The target is a PemK/MazF family toxin from a type II toxin-antitoxin system of Flammeovirga yaeyamensis.

Target sequence: MLKKYQMYWVDLTPQNNKKNEMTGKERPCVIFENDLILNANGNTVCYAIPITTKVTGNTILGVQLSKLVTGLPQDSEIVLTQMRVISKDRLRDFIISLPKEKQNELDKKMKFMLDI

Starting antibody Fv: VH: EVQLVESGGGLIQPGGSLRLSCAASGLTLKYNFLSWVRQAPGKGLEWVSVLDSAGDTYYAGSVKGRFTISRDNSKNTLYLQMNSLRAEDTAVYYCARLEPYGRMSVWGQGTTVTVSS VL: DIQMTQSPSSLSASVGDRVTITCRASQSIGDYLNWYQQKPGKAPKLLIYAADNLKSGVPSRFSGSGSGTDFTLTISSLQPEDFATYYCQQLDSSNTLTFGPGTKVDIK

Predicted complex (target, then binder):
Amino acid sequence: MLKKYQMYWVDLTPQNNKKNEMTGKERPCVIFENDLILNANGNTVCYAIPITTKVTGNTILGVQLSKLVTGLPQDSEIVLTQMRVISKDRLRDFIISLPKEKQNELDKKMKFMLDI
Amino acid sequence: EVQLVESGGGLIQPGGSLRLSCAASGLTLKYNFLSWVRQAPGKGLEWVSVLDSAGDTYYAGSVKGRFTISRDNSKNTLYLQMNSLRAEDTAVYYCARLEPYGRMSVWGQGTTVTVSS
Amino acid sequence: DIQMTQSPSSLSASVGDRVTITCRASQSIGDYLNWYQQKPGKAPKLLIYAADNLKSGVPSRFSGSGSGTDFTLTISSLQPEDFATYYCQQLDSSNTLTFGPGTKVDIK
């Protein structure tokens, strides 16, 4: 059962006709979707926001994550402008649920980005 | 089952050096964040050092420059090299796995270091 | 540096009592606060992480609350096995860890 604010490794490998020796192009992503919609019968997709280790320091549309908080090998950043729909079949290992303070920060920045 | 077992404690003179070991079973140290925590007799817990999975190291101010955390992946063993030891370094030293949110749910039983002339 | 205090430093209580232990940080630490129990001669045992998440296998009589600077550990009905020292521990934004000084809970 998926929940908003859960982080997963996600296979973001582009669809193509060739296998590529970088077939493990997994990135951490945070699920950002209402739980009822997320788990609705027949729903095979979800909204997810990619996380990058190329931290830009963007304080307006980026959410900073310490590796000591996440357990990831690197400090990272949730990149709000890269939110996308993904197939649930692309979800891999669970990482963490975002800490509450990061959930609140993400909500505020998403409201700002979407002007709602 | 995950186990961490510390060793290498003992009696040492001020200014001396000592290397503590923490042998792990049931987990691969290479993929984990590892921590040392100490407790002086009759005192509270004090964080000492962290080694993350990328190999970056962090130290409490009281030990920075004197202690070095490291691991040997082939032996699945964490180390704490302690140099220029002082009386205030006298403590039980625990190793622990550092987990998300900075929590530590897996601890060793501790090894005792006594720094005394 | 973030300083941690705990209150009280010690208390005496009877089996069945409700016990409340507080932890205070000198600056806001969000919800990055963990609670440990330690019995003499033993390693610490994690009880609660991220302020209010009960670790699996910990009895439901333990609960945590708080955010920012003020945090509370509550034992709703003290049991004989709960006589121990309790520590809070924080993780701050500079990736340092700090324990509180501890609260000793003794049998009355």

The site spans two stretches of the toxin, Ser66 to Pro73 and Ile96 to Lys102, each including a short piece of helix. Antibody residues are prefixed H: (heavy) or L: (light), target residues have no prefix, and numbering is sequential along each chain. All structures and binding effects here are computed, not measured.

## Round 1: H:Leu34 and L:Leu97

Problem: What do methionine in place of H:Leu34 and phenylalanine in place of L:Leu97 do to affinity? Neither leucine has a steady target contact.

Solution: They raise predicted affinity, and both enter the parent sequence. H:Met34 makes no steady contact, while L:Phe97 packs against Leu68. The larger ring plausibly reaches this hydrophobic side chain better, though the mutations are not tested separately.

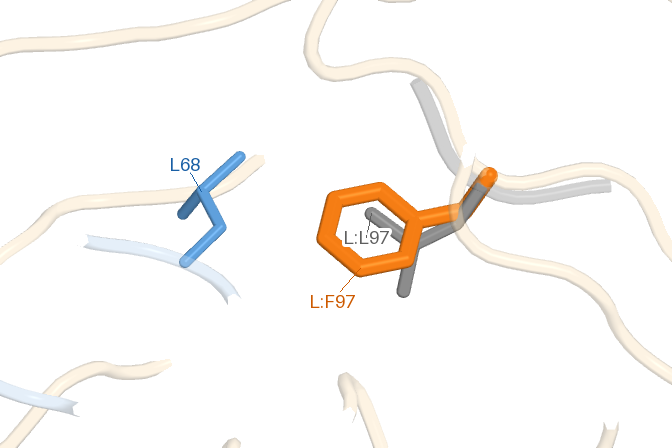
Phenylalanine in place of L:Leu97 near Leu68, with the old side chain gray, the new one orange and target residues blue. These views use one predicted model apiece and draw its polar contacts as dashes; some don't hold up in repeat predictions, and the text doesn't count them.

## Round 2: H:Phe33

Problem: In CDR-H1, H:Phe33 rests against Lys67, Leu68 and Gly71. Is the effect of tryptophan in its place positive, negative or null?

Solution: Strongly negative, by prediction. The model cannot place the antibody reliably. The double ring may be too bulky for this spot.

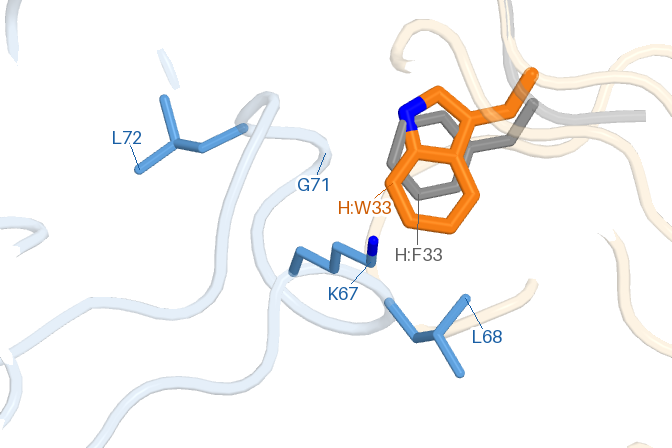
Tryptophan in place of H:Phe33, with Lys67, Leu68 and Gly71.

## Round 3: H:Tyr101 and L:Leu91

Problem: What verdict would you give glutamate in place of H:Tyr101 with tyrosine in place of L:Leu91? H:Tyr101 hydrogen-bonds to the backbones of Val69 and Ser97 and lies against Pro99. L:Leu91 touches Leu68 and Val69.

Solution: Unfavourable; predicted binding goes down. H:Glu101 keeps only the Val69 backbone bond, and L:Tyr91 touches only Val69. H:Tyr58 picks up Leu68, but L:Tyr32 loses Glu101. Thinner packing at either mutated position could be responsible.

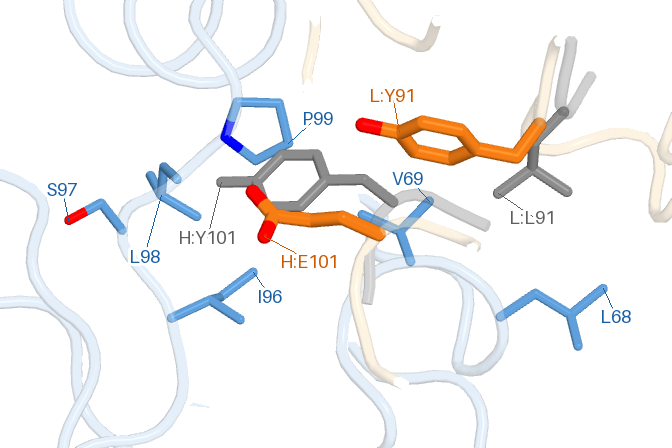
Glutamate in place of H:Tyr101 and tyrosine in place of L:Leu91, with Leu68, Val69, Ser97 and Pro99.

## Round 4: H:Tyr101 and L:Asp52

Problem: What do phenylalanine in place of H:Tyr101 and leucine in place of L:Asp52 do to affinity? The tyrosine engages Val69, Ser97 and Pro99; the aspartate forms a salt bridge with Lys100.

Solution: They reduce predicted affinity. H:Phe101 keeps the Val69 backbone bond and packs against Val69, Ile96 and Pro99, but lacks a hydroxyl for Ser97. L:Leu52 only grazes Lys100. The added packing apparently cannot repay two lost polar interactions.

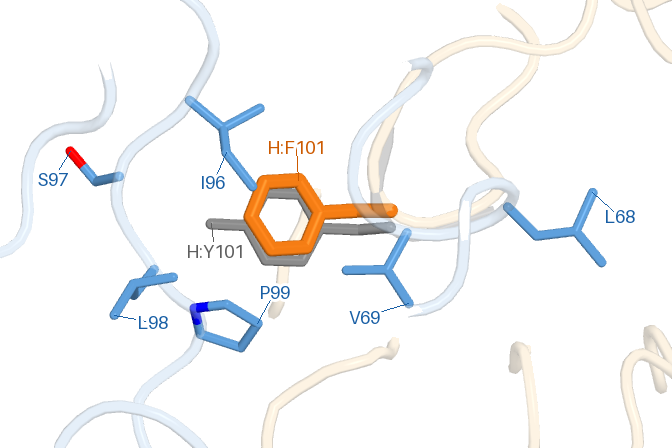
Phenylalanine in place of H:Tyr101, with Val69, Ile96, Ser97 and Pro99.

## Round 5: H:Tyr101 and L:Gly30

Problem: Does arginine in place of H:Tyr101, with serine in place of L:Gly30, help or hurt? The tyrosine meets Val69, Ser97 and Pro99, while the glycine hardly reaches Glu101.

Solution: The predicted effect is negative. H:Arg101 keeps those contacts and adds a bond to the Leu98 backbone. L:Ser30 touches Glu101 and bonds to its backbone, and H:Tyr58 gains Leu68. These richer contacts do not explain the decline.

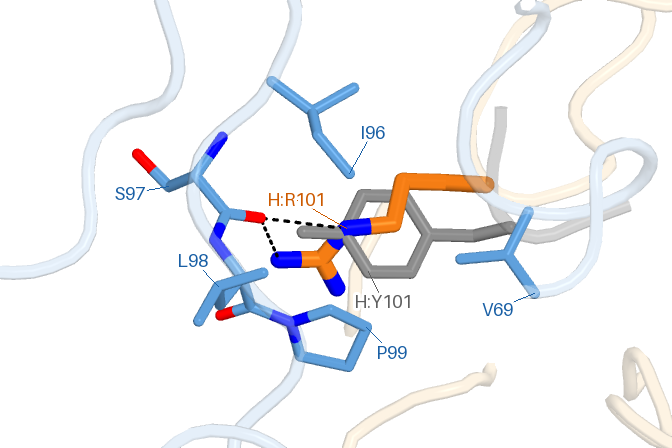
Arginine in place of H:Tyr101, with Val69, Ser97, Leu98 and Pro99.

## Round 6: H:Phe33 and H:Pro100

Problem: How would you judge alanine in place of H:Phe33 with isoleucine in place of H:Pro100? The ring covers Lys67, Leu68 and Gly71, and the proline sits against Thr70 and Ile96.

Solution: Very unfavourable; predicted binding plunges, and no dependable complex emerges. Alanine removes most of a packing surface, while losing proline may loosen CDR-H3. Either could be the cause.

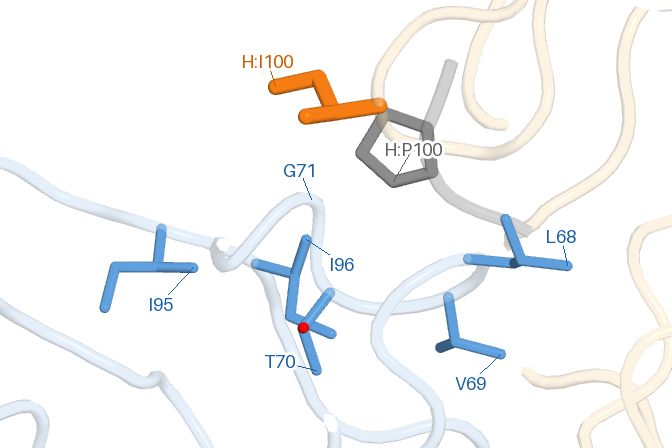
Isoleucine in place of H:Pro100, with Thr70 and Ile96.

## Round 7: H:Ala54 and H:Glu99

Problem: What happens to affinity with tryptophan in place of H:Ala54 and leucine in place of H:Glu99? The alanine just brushes Lys67 and Pro73, and the glutamate brushes Leu68.

Solution: Predicted affinity falls sharply, and the binding geometry becomes uncertain. Tryptophan may crowd CDR-H2, or the glutamate may support the shape of CDR-H3. Light contact need not mean spare room.

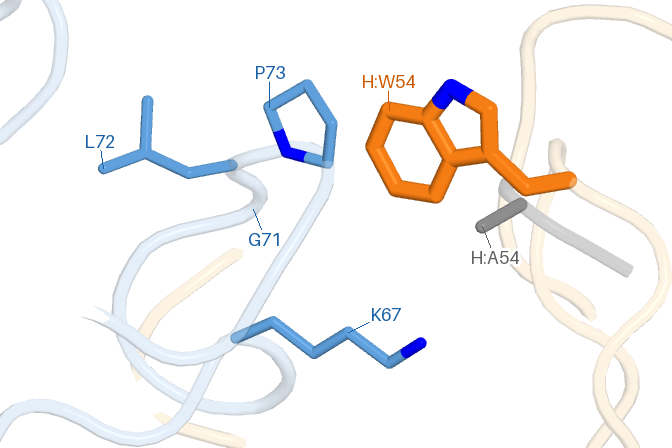
Tryptophan in place of H:Ala54, with Lys67 and Pro73.

## Round 8: H:Phe33 and H:Tyr58

Problem: Is lysine in place of H:Phe33, with glycine in place of H:Tyr58, positive, negative or null? H:Phe33 packs against Lys67, Leu68 and Gly71; in the parent sequence, H:Tyr58 only skims Lys67.

Solution: Strongly negative in the model, which finds no trustworthy arrangement. Two aromatic rings vanish at once, and the new positive charge may repel Lys67.

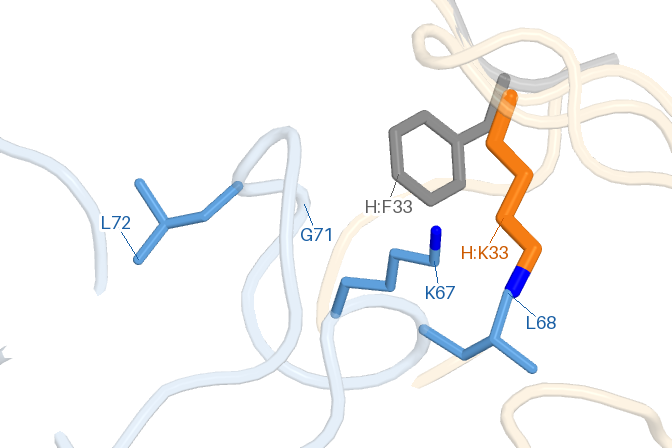
Lysine in place of H:Phe33, laid onto the parent's pose, with Lys67, Leu68 and Gly71.

## Round 9: L:Asp31

Problem: What verdict does asparagine in place of L:Asp31 deserve? This CDR-L1 aspartate touches Lys100 and hydrogen-bonds to its backbone.

Solution: Very unfavourable; predicted binding drops steeply, with no reliable placement. Asparagine is nearly the same shape but neutral, suggesting that negative charge matters here, perhaps because Lys100 is so close.

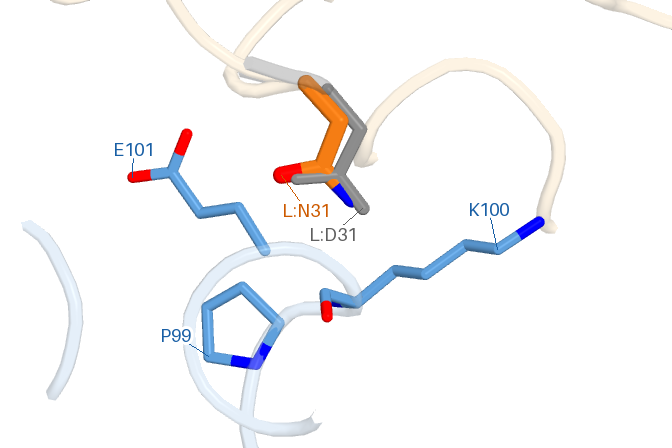
Asparagine in place of L:Asp31, with Pro99, Lys100 and Glu101.

## Round 10: H:Ala54 and H:Met104

Problem: What do serine in place of H:Ala54 and phenylalanine in place of H:Met104 do to affinity? The alanine grazes Lys67 and Pro73; the methionine has no steady target contact.

Solution: They raise predicted affinity, and both join the parent sequence. H:Ser54 hydrogen-bonds to Gln74 and the Pro73 backbone, while H:Phe104 still makes no steady contact. H:Tyr58 gains Leu68, H:Tyr101 gains Ile96 and L:Asp31 gains Pro99, although L:Leu91 loses Val69. The small hydroxyl seems to suit this polar edge, but the phenylalanine may contribute by bracing CDR-H3.

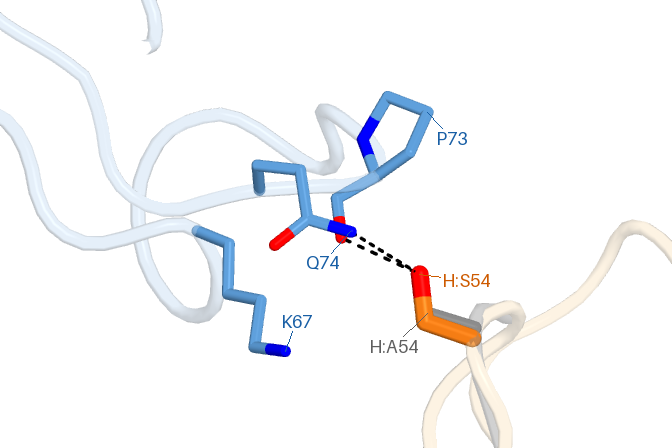
Serine in place of H:Ala54, with Lys67, Pro73 and Gln74.

## Round 11: L:Asp31

Problem: What is the effect of histidine in place of L:Asp31, which now touches Pro99 and Lys100 and bonds to the Lys100 backbone?

Solution: Strongly negative for predicted affinity. L:His31 still touches Lys100 but loses the hydrogen bond and Pro99. As with asparagine, the missing negative charge may be to blame.

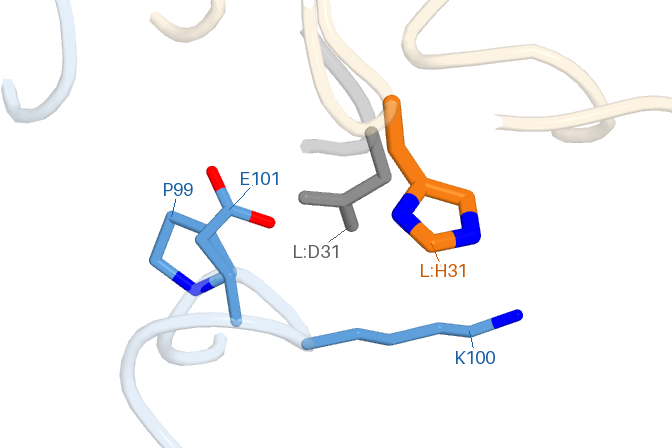
Histidine in place of L:Asp31, with Pro99 and Lys100.

## Round 12: H:Tyr101 and L:Asp31

Problem: How would you rate aspartate in place of H:Tyr101 with tryptophan in place of L:Asp31? The tyrosine contacts Val69, Ile96, Ser97 and Pro99; L:Asp31 contacts Pro99 and Lys100.

Solution: Very unfavourable; predicted binding falls far, and the complex cannot be modelled with confidence. Position L:31 again loses its acid, and a short, charged H:Asp101 is probably a poor cover for Ile96 and Pro99.

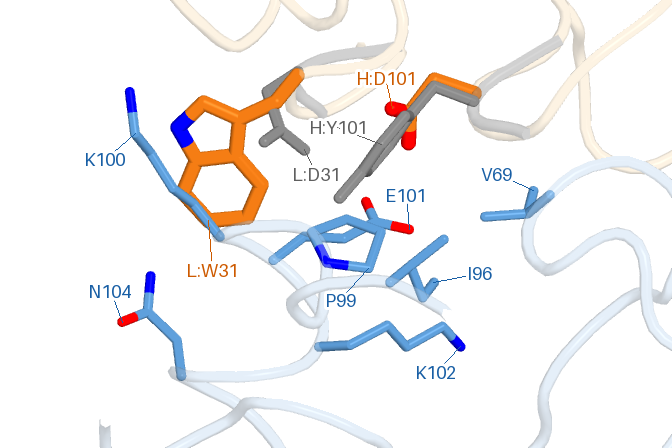
Aspartate in place of H:Tyr101 and tryptophan in place of L:Asp31, laid onto the parent's pose, with Val69, Ile96, Pro99 and Lys100.

## Round 13: H:Phe33

Problem: What does aspartate in place of H:Phe33, the ring against Lys67, Leu68 and Gly71, do to affinity?

Solution: It greatly reduces predicted affinity. H:Asp33 makes no steady contact, even with Lys67 nearby. H:Asp56 gains packing against Lys67, but L:Tyr32 loses Glu101. This position seems to need a well-fitted hydrophobic surface more than a complementary charge.

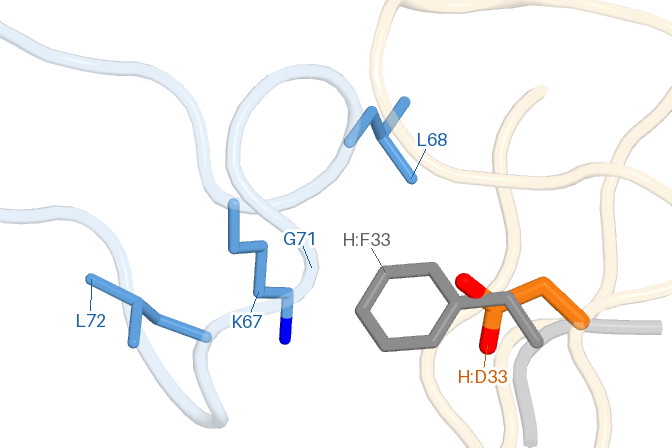
Aspartate in place of H:Phe33, with Lys67, Leu68 and Gly71.

## Round 14: H:Phe104 and L:Phe97

Problem: Does methionine in place of H:Phe104, with leucine in place of L:Phe97, help or hurt? Both restore starting residues. Of the two rings, only L:Phe97 steadily touches the target, at Leu68.

Solution: The predicted effect is strongly negative. Neither replacement holds a target contact. H:Tyr58 loses Leu68 and L:Tyr32 loses Glu101, although L:Leu91 regains Val69. At least one ring evidently matters, perhaps by positioning neighbouring loops.

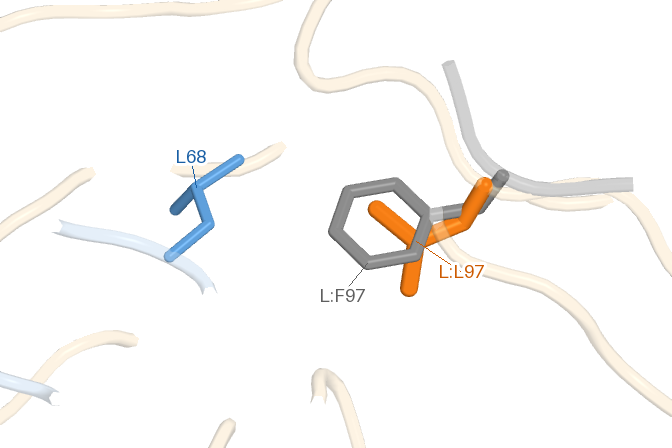
Leucine in place of L:Phe97, with Leu68.

## Round 15: H:Ser53 and L:Leu91

Problem: What verdict fits methionine in place of H:Ser53 with tyrosine in place of L:Leu91? The serine scarcely meets Pro73, and the leucine packs against Leu68.

Solution: Very unfavourable; predicted binding sinks, leaving no convincing pose. Both replacements are larger and may crowd the interface. L:Tyr91 also features in the round 3 decline, but is never tested alone.

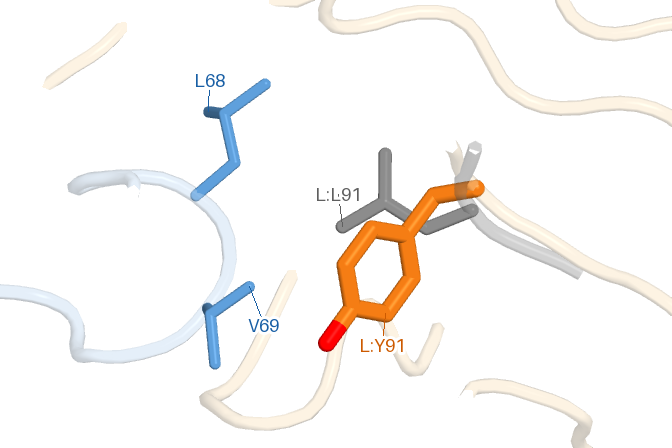
Tyrosine in place of L:Leu91, with Leu68 and Val69.

## Round 16: L:Gly30

Problem: What does lysine in place of L:Gly30, which barely reaches Glu101, do to affinity?

Solution: It raises predicted affinity and joins the parent sequence. L:Lys30 packs against Glu101 and forms a salt bridge with it. Long reach and opposite charge apparently outweigh the packing that neighbouring L:Asp31 loses against Pro99 and Lys100.

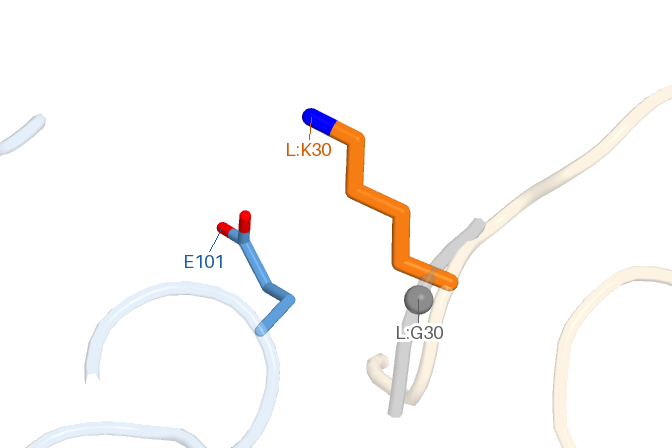
Lysine in place of L:Gly30, with Glu101.

## What this target wants

The best design carries H:Met34, H:Ser54, H:Phe104, L:Lys30 and L:Phe97. It is predicted to bind far better than the starting antibody, with moderate confidence in the modelled interface.

Final sequence: VH: EVQLVESGGGLIQPGGSLRLSCAASGLTLKYNFMSWVRQAPGKGLEWVSVLDSSGDTYYAGSVKGRFTISRDNSKNTLYLQMNSLRAEDTAVYYCARLEPYGRFSVWGQGTTVTVSS VL: DIQMTQSPSSLSASVGDRVTITCRASQSIKDYLNWYQQKPGKAPKLLIYAADNLKSGVPSRFSGSGSGTDFTLTISSLQPEDFATYYCQQLDSSNTFTFGPGTKVDIK

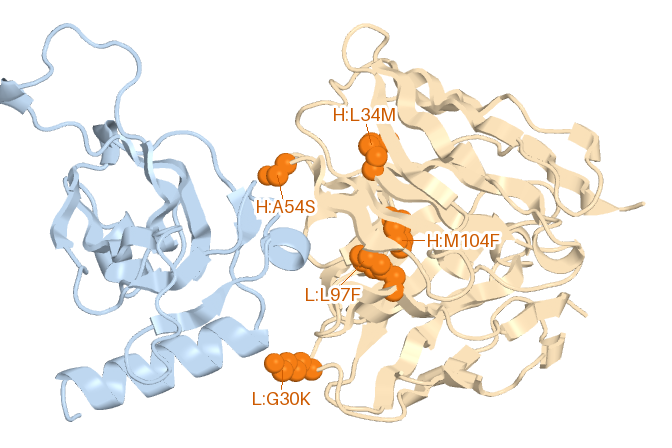
The final complex, with the target pale blue, the antibody pale orange and side chains that differ from the start as orange spheres.

The predictions favor a hydrophobic centre around Leu68 and Val69, covered by H:Phe33, H:Tyr58, L:Tyr32 and L:Leu91. Beside it, H:Pro100 packs against Thr70 and Ile96, while H:Tyr101 combines ring packing with bonds to the target backbone. Phenylalanines at H:104 and L:97 are favored as a pair, possibly as structural support.

Around that centre, the predictions favor matched charges: H:Asp52 and H:Asp56 for Lys67, L:Asp31 and L:Asp52 near Lys100, and L:Lys30 for Glu101. A small hydrogen-bond donor at H:54 suits the Pro73 backbone.

The clearest things to avoid are a bulkier ring or an acid at H:33 and the loss of aspartate at L:31. Replacing H:Tyr101, or adding bulk at H:53, H:54 or L:91, also looks unpromising, though that evidence comes only from paired mutations.